# Designing a minibinder for a YbjN domain-containing protein

The site on this YbjN domain-containing protein, from an unclassified Pseudomonas, poses a mixed chemical problem. Hydrophobic side chains lie beside exposed backbone and a rim carrying both kinds of charge, so a binder must cover greasy surface without stranding polar groups.

Target sequence: MVELRDSRLSSKYESLLLSLNYKISSVEDDAVYFHDKEGFIYRLVFDEKTPTYIAVVFGISGFVDDIDPMRRFNAVQYVNENIKCVKVYFDDESAQFSCEQFLYDVSNLQDFIEDSIPAMHVALKELVKVLRSDD

Starting sequence of the 83-residue binder: GRKVVILFQDVEDYEEAAEIAKEVAAEVFGEDPDDIEEIDFPDDDDDDDYVLVIVVKNDDGSYTVRILDDDAKVIYSKKFKVQ

Co-folded model of the target and the binder:
């Protein structure tokens, strides 16, 4: 009997997220989109070329599109400089927050996600606060 | 009235989602929906007065509304069906 093996990271992480009781909304070659218990959407990002690389990403949209680009740049710089373990950038009107690591032991995935989510929420709150002020 | 910054995940109709966010904030804080003030982001005078409301469009067409406080803690989360 010959079975097709599914060795893709997407299948591995989909299964791991399901085993941790996350709800999966979609699966892509390099990401799995999932919901936390309270309904926010995140994605787990990985790279077949660098299998230990992993990120949790939190995307938020609705920022006004007429913000002065320098205010946006300075706010992003401030958050990246001052909020531990979180990167932020804008993609159009959407802010993307990520926590990244090299994951050598998948048993640590749950702790990584659970630590990353509050950190990205703090980064979002700080980004909103800093965008209010050019002074 | 209560000042809110409204942001979104997976929302197509920002106007519809923002109206839901304002109604939910009014209910949570015991105010008239007409008294909820949507702002783009807080200024120096608003620093301690606003809440962040995030609206998620669910796959079934309902919305989930979450409210974050000054410490980025979720203080409200509820799923709503649109009429």
């Amino acid at each position: 009997m010959v079975e097709l093996r599914d060795s893709r990271l997407s299948s591995k992480y989909e299964s791991l997220l399901l085993s941790l009781n996350y709800k999966i909304s979609s699966v892509e070659d390099d990401a799995v989109y999932f919901h936390d218990k309270e309904g926010f959407i995140y994605r787990l990002v990985f790279d077949e070329k660098t299998p230990t690389y992993i990120a949790v990403v939190f995307g938020i949209s609705g920022f006004v599109d007429d913000i002065d680009p320098m205010r946006r740049f300075n706010a992003v710089q401030y958050v990246n400089e001052n909020i531990k373990c979180v990167k932020v950038y804008f993609d159009d009107e959407s802010a993307q927050f990520s926590c990244e690591q090299f994951l050598y032991d998948v048993s640590n995935l749950q702790d990584f996600i659970e630590d990353s989510i509050p950190a990205m929420h703090v980064a979002l709150k700080e980004l909103v606060k800093v965008l209010r002020s050019d002074d | 009235g209560r000042k809110v910054v409204i942001l979104f995940q997976d929302v197509e109709d920002y106007e519809e989602a923002a109206e839901i966010a304002k109604e939910v904030a009014a209910e949570v804080f015991g105010e008239d929906p007409d008294d909820i003030e949507e702002i783009d982001f807080p200024d120096d005078d608003d620093d301690d007065d606003y809440v962040l409301v995030i609206v998620v469009k669910n796959d079934d067409g309902s919305y989930t509304v979450r409210i974050l406080d000054d410490d980025a803690k979720v203080i409200y989360s509820k799923k709503f069906k649109v009429q």

Every structure here is a computed model, and every verdict on binding is a prediction from such a model, not a measurement. Each candidate makes changes to the running best, initially the starting design, and is compared with it.

## The binder's sheet

If Ile54 to Tyr, Leu68 to Tyr and Ser77 to Lys were the only differences from the running best, would binding stay the same? No, it is predicted to fall sharply. The original residues, on strands 3 to 5, meet the target's Phe40, Ile60 and Glu38. Bulky tyrosines may crowd this patch, but the new complex is too uncertain to tell.

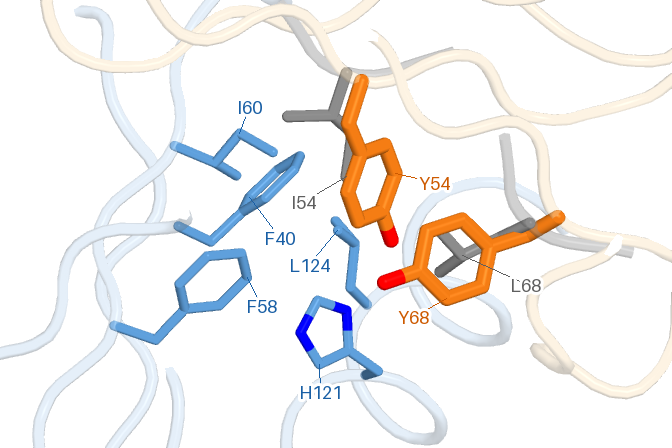
Ile54 to Tyr and Leu68 to Tyr near the target's Phe40, Ile60 and His121, with old side chains gray, new ones orange and target residues blue. These views use one predicted model apiece and draw its polar contacts as dashes; the text goes by what most predictions agree on, which may be fewer bonds.

Should I prioritize Leu7 to Ala, Gln9 to Tyr and Tyr50 to Ser? No, predicted binding is much weaker. On strand 1, Leu7 rests against the target's Ile60, Gly62 and Phe63, while Gln9 hydrogen-bonds to the backbone of its Ile41 and Gly59. Loop residue Tyr50 covers target Val128. No reliable arrangement emerges, plausibly because the replacements give up both hydrophobic bulk and the amide.

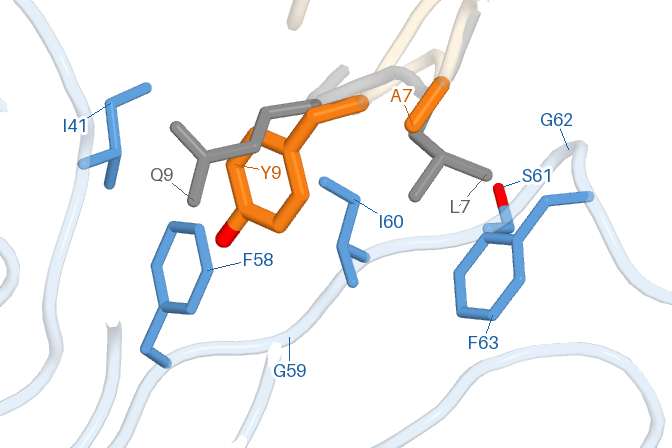
Gln9 to Tyr and Leu7 to Ala near the target's Ile41, Gly59, Ile60 and Phe63.

## The acidic loop and its neighbours

Do Pro42 to Gly, Asp45 to Lys and Leu68 to Phe undermine what the running best does well? No, they are predicted to build on it, and all are carried forward. The larger Phe68 keeps target Phe40 and also reaches His121. In the loop, Gly42 gives up proline's contact with target Val128, while Lys45 newly meets the target's Arg132 and Asp134, though near its like-charged Arg71. The gain cannot be assigned to one change.

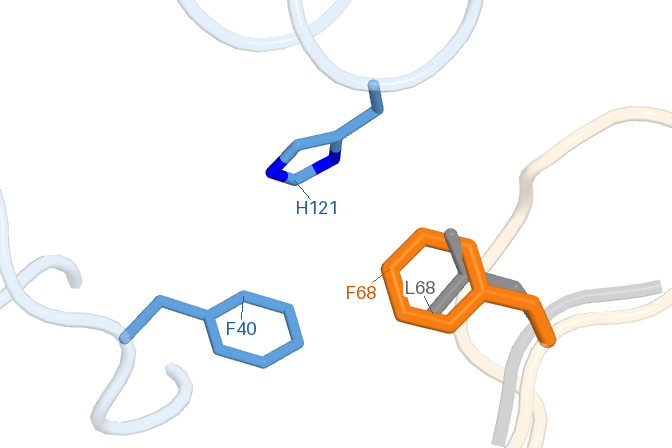
Leu68 to Phe beside the target's Phe40 and His121.

Would binding hold steady with only Leu7 to Ile, Ile39 to Glu and Tyr50 to Trp? No, the model predicts a steep drop. Loop residue Glu39 adds a salt bridge to target Arg132, and Trp50 spreads further along the target's helix. However, Ile7 exchanges the target's Gly62 and Phe63 for Leu124, and the binder's Tyr14 loses hydrogen bonds. Branching near the backbone may suit position 7 poorly.

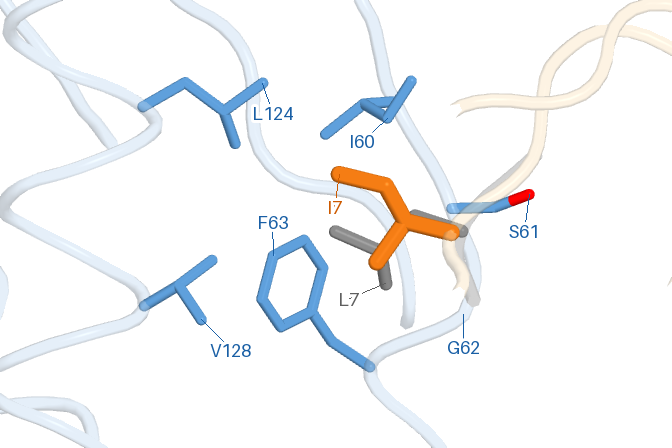
Leu7 to Ile among the target's Ile60, Gly62, Phe63 and Leu124.

Are Asp44 to Leu and Thr64 to Asn worth prioritizing? No, expected binding falls. Leu44 turns a glancing contact with target Arg132 into a firm one and pairs backbones with Ser133. Asn64, on strand 4, stays peripheral like the threonine. The binder's Tyr14 loses contacts with the target's Gly62 and Val64, which may outweigh the loop's gain.

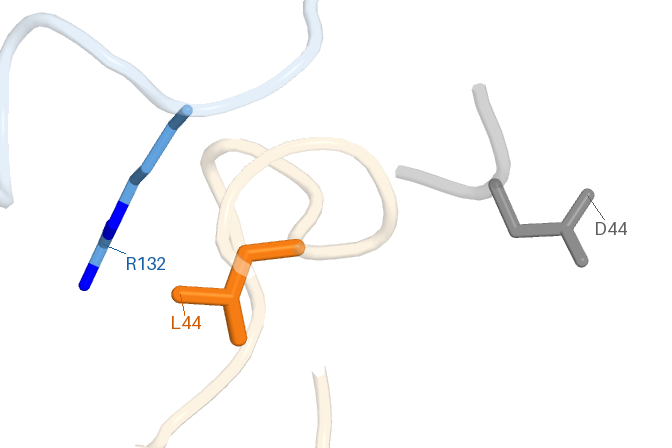
Asp44 to Leu beside target Arg132, with the old binder laid onto the new pose.

Do Leu7 to Ile, Gly42 to Asp and Asp43 to Pro undercut the running best? Yes, severely, by prediction. Asp42 remains marginal, and Pro43 settles against the target's Arg71 and Asp134. Ile7 again lets go of target Gly62 and Phe63, and the binder's Tyr14 again loses hydrogen bonds. The repetition casts suspicion on isoleucine without isolating it.

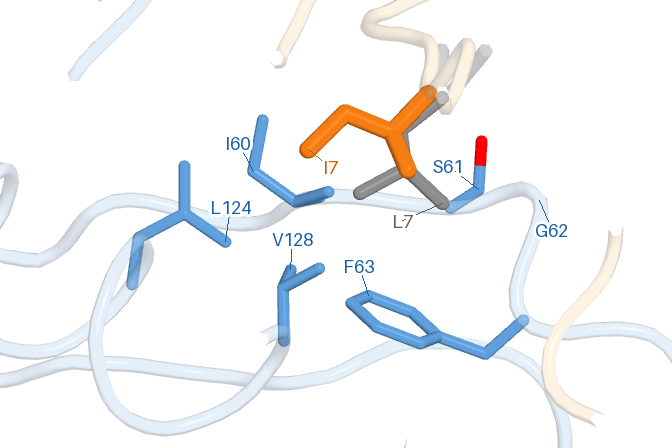
Leu7 to Ile near the target's Ile60, Ser61, Phe63 and Leu124.

With Asp43 to Lys and Asp46 to Lys as the only differences, would binding be unchanged? No, it is predicted to increase, and both lysines join the running best. Like the aspartates, they only graze the target, around Arg71 and Arg132, so their contacts do not explain the gain. A less negative loop may sit more comfortably near the target's Asp66, Asp134 and Asp135.

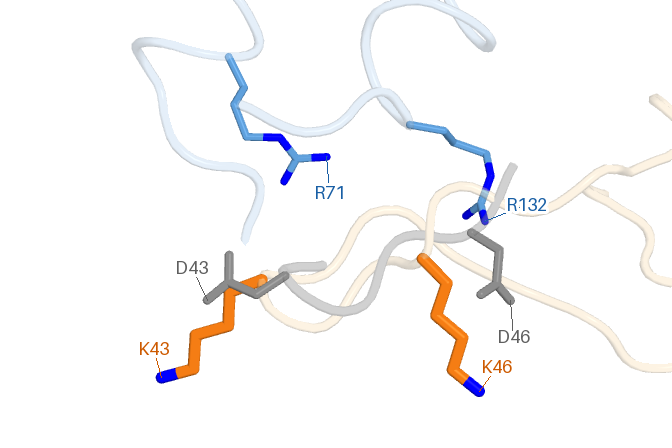
Asp46 to Lys and Asp43 to Lys near the target's Arg71 and Arg132.

Should Asp10 to Asn, Tyr14 to His and Asp44 to Leu be a priority? No, computed binding drops heavily. Asn10, just past strand 1, keeps target Ile41, and the previously unengaged position 44 reaches the target's Arg132 and Ser133. On helix 1, His14 only skims target Gly62, where tyrosine lay against it. The smaller ring may lack the reach.

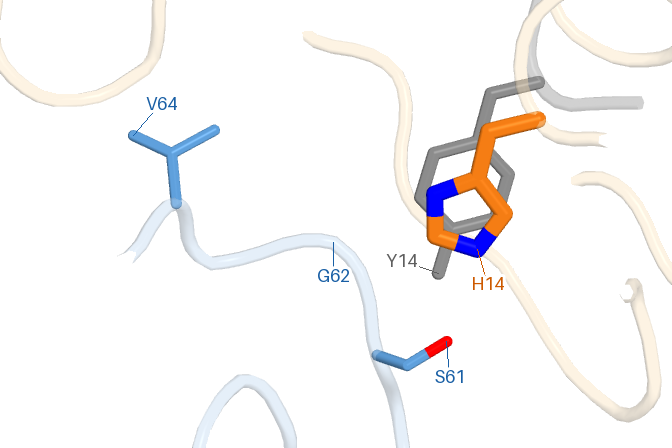
Tyr14 to His near the target's Ser61, Gly62 and Val64.

Do Asp40 to Pro and Asp44 to Leu erode the running best's strengths? Yes, the predicted loss is large. Leu44 again engages the target's Arg132 and Ser133, but position 40 loses its backbone hydrogen bond to that arginine, and the binder's Phe41 loses one to target Arg71. The loop may struggle to accommodate both changes together.

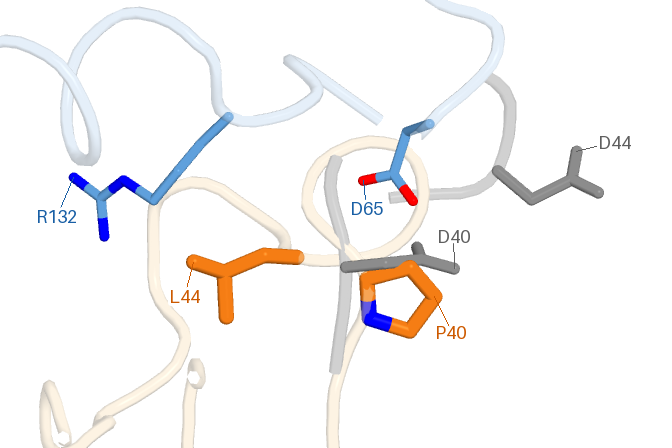
Asp44 to Leu and Asp40 to Pro near the target's Asp65 and Arg132, with the old binder laid onto the new pose.

## Strand 1 and the hydrophobic patch

If only Leu7 to Gln, Phe8 to His and Val74 to Thr differed, would binding be preserved? No, it is expected to weaken greatly. Gln7 keeps leucine's neighbours, His8 keeps the backbone pairing with target Ser61 but leaves Gly62, and loop residue Thr74 loses a faint contact with target His121. So little moves that the likely cost is polar groups lying against hydrophobic surface.

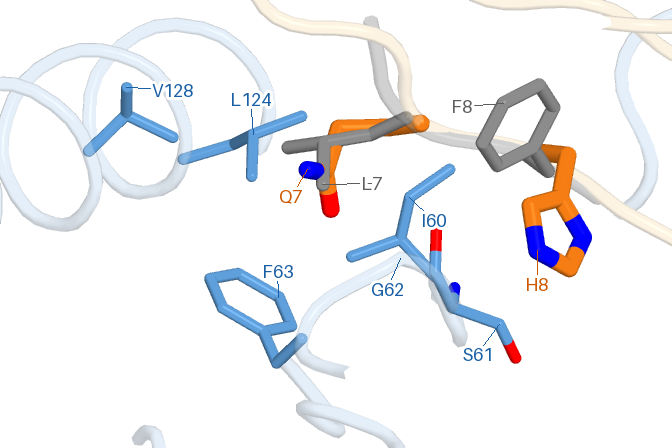
Leu7 to Gln and Phe8 to His near the target's Ile60, Ser61, Gly62 and Phe63.

Should I favor Asp40 to Pro and Ile54 to Val? No, predicted binding declines. This time Pro40 retains the backbone hydrogen bond to target Arg132, so proline need not break it. Val54 still meets target Phe40 but no longer Ile60, suggesting that the missing carbon helps fill the space between them.

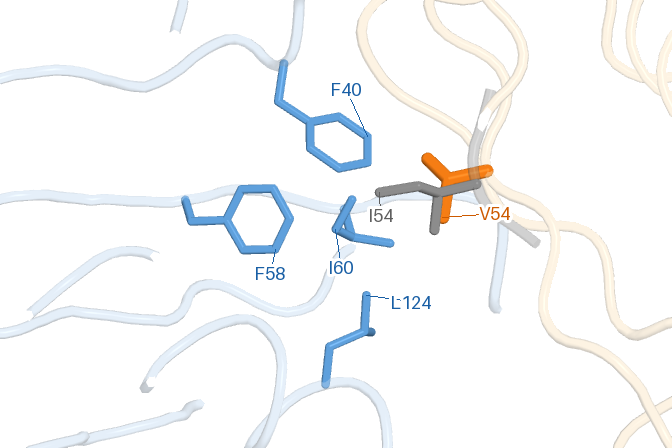
Ile54 to Val near the target's Phe40 and Ile60.

Do Leu7 to Asp, Ile54 to Ser and Asp69 to Ser weaken what the running best achieves? Yes, modelled binding falls. Asp7 retains only target Ile60, Ser54 retains only target Phe40, and position 69 stays at the fringe of target Lys125. Hydrophobic coverage shrinks, although the contacts do not explain why the loss is milder than with subtler changes at position 7.

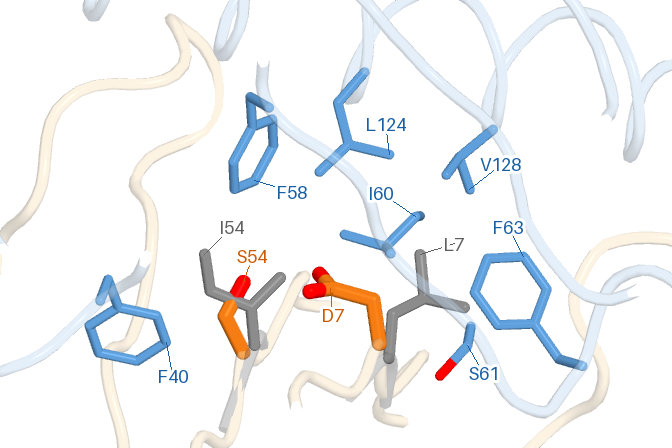
Leu7 to Asp and Ile54 to Ser near the target's Phe40, Ile60 and Phe63.

Would Leu7 to Asn, Gln9 to Glu and Tyr50 to Phe leave binding as it is? No, the prediction is far weaker, with no trustworthy placement on the target. Asn7 makes a hydrophobic position polar, and Glu9 cannot donate hydrogen bonds as glutamine does. Phe50 lacks the hydroxyl that presumably bonds to target Lys129's backbone. Any of these could contribute.

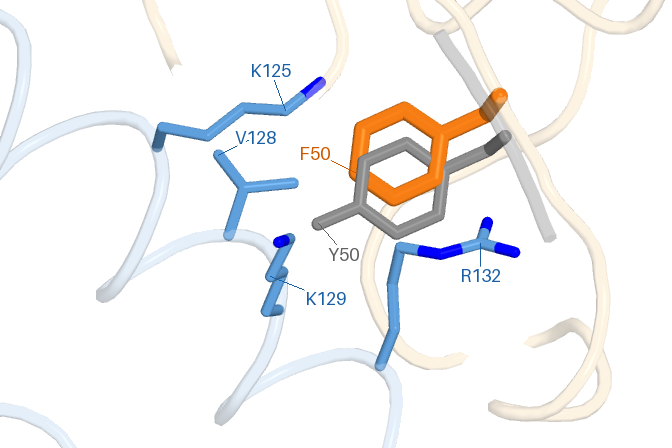
Tyr50 to Phe near the target's Val128, Lys129 and Arg132.

## Side chains around the rim

Do Asp10 to Thr, Phe41 to Asn and Asp70 to Tyr deserve priority? No, predicted binding falls a long way. Thr10 keeps target Ile41, and position 70 remains peripheral. The binder's Phe41 spans the target's Phe63, Ile67, Val128, Leu131 and Arg132, whereas Asn41 keeps only Phe63 and bonds to Gly62's backbone. That bond probably cannot repay the lost hydrophobic cover.

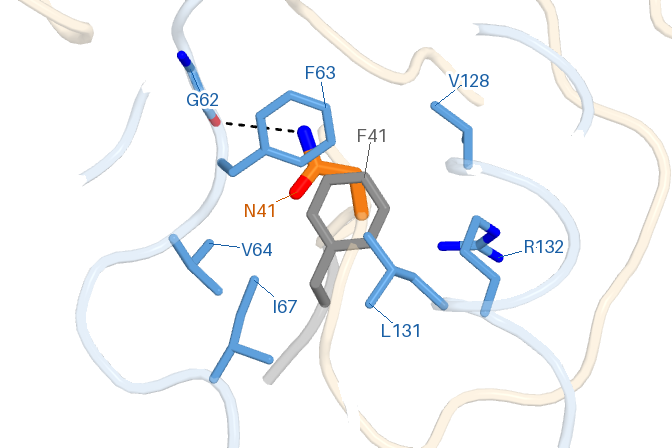
Phe41 to Asn among the target's Phe63, Ile67, Val128 and Leu131.

Do Phe8 to Tyr, Asp10 to Glu and Tyr14 to Leu compromise the running best? Yes, and the computed setback is large. Tyr8 preserves the pairing with target Ser61, and Glu10 stays on target Ile41. Leu14, however, leaves target Gly62 and finds no lasting partner. As with histidine, this suggests that position 14 needs tyrosine's length.

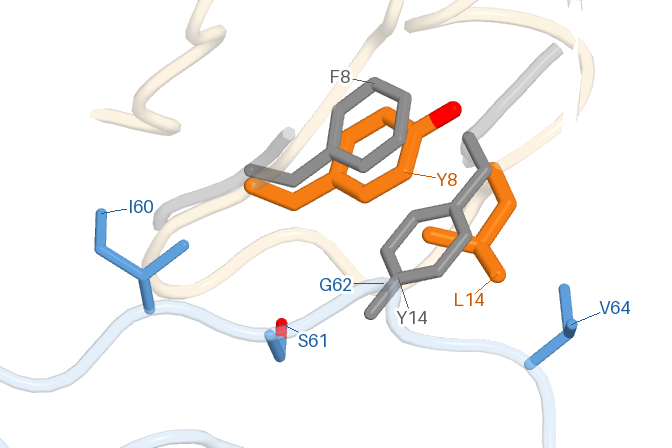
Phe8 to Tyr and Tyr14 to Leu near the target's Ser61, Gly62 and Val64.

If Lys43 to Arg, Tyr50 to Asp and Phe68 to Gly were the sole differences, would binding hold? No, it is predicted to decrease markedly. Arg43 loses lysine's fleeting contacts, and Gly68 abandons target His121. Asp50 forms a salt bridge with target Arg132 but uncovers Val128. An exposed ion pair seems a poor exchange for two aromatic rings.

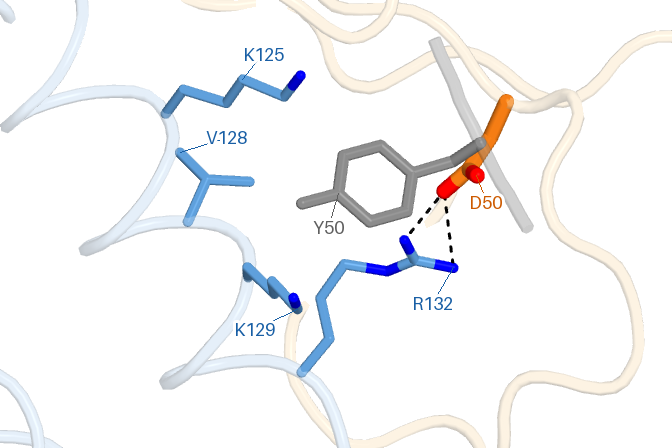
Tyr50 to Asp near the target's Val128, Lys129 and Arg132.

Should I prioritize Phe41 to Val, Asp44 to Leu and Arg66 to Ala? Yes, predicted binding rises, and all are kept. Val41 is smaller but still hydrophobic, retaining the target's Phe63, Val128 and Leu131. Leu44 adds its contacts with target Arg132 and Ser133. On strand 4, Ala66 keeps target Phe40 while surrendering salt bridges to Asp36 and Glu38. Leu44 also appears in losing candidates, so context seems to matter; perhaps valine gives the loop room to settle.

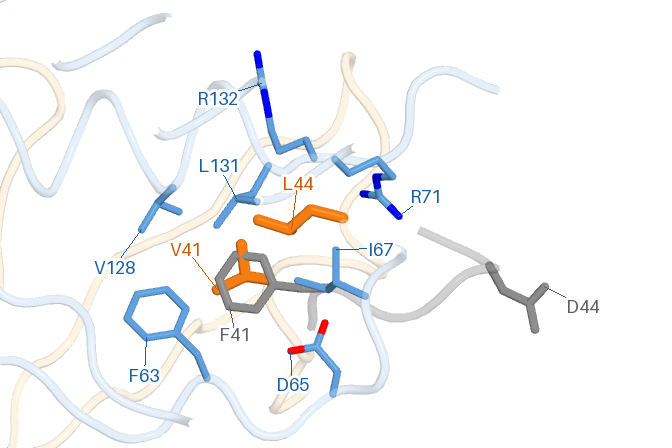
Phe41 to Val and Asp44 to Leu near the target's Phe63, Val128, Leu131 and Arg132.

## The whole interface

That candidate is the best overall, with a confidently modelled interface and far stronger predicted binding than the start. It carries Val41, Gly42, Lys43, Leu44, Lys45, Lys46, Ala66 and Phe68.

Final sequence: GRKVVILFQDVEDYEEAAEIAKEVAAEVFGEDPDDIEEIDVGKLKKDDDYVLVIVVKNDDGSYTVAIFDDDAKVIYSKKFKVQ

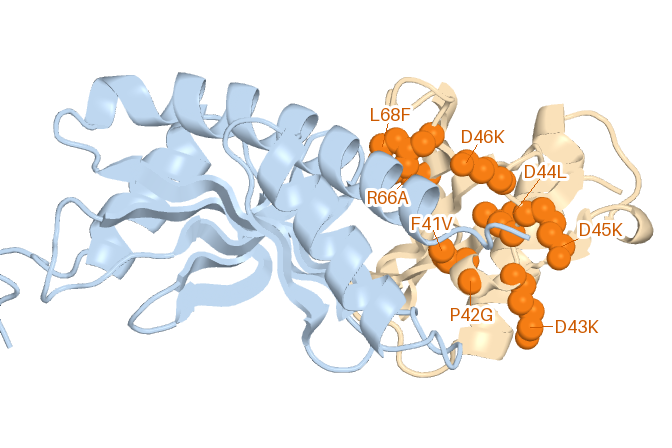
The final complex, with the target pale blue, the binder pale orange and side chains that differ from the start as orange spheres.

Most changes come in groups, so preferences at single positions are inferences. The predictions favor keeping the binder's Leu7 against target Ile60 and Phe63, the backbone of Phe8 paired with target Ser61, Gln9 as a hydrogen-bond donor, and Tyr14 reaching target Gly62. Around target Phe40, they favor the binder's Ile54 and Phe68. The target's Val128 and Leu131 call for hydrophobic cover, supplied by a valine at binder position 41 with help from Tyr50. The loop between those positions fares best with lysines replacing several aspartates, and with backbone hydrogen bonds to target Ser133.

The predictions argue against polar or reshaped side chains at binder position 7, shorter ones at 14 and 54, and trading hydrophobic contact for a salt bridge at the rim.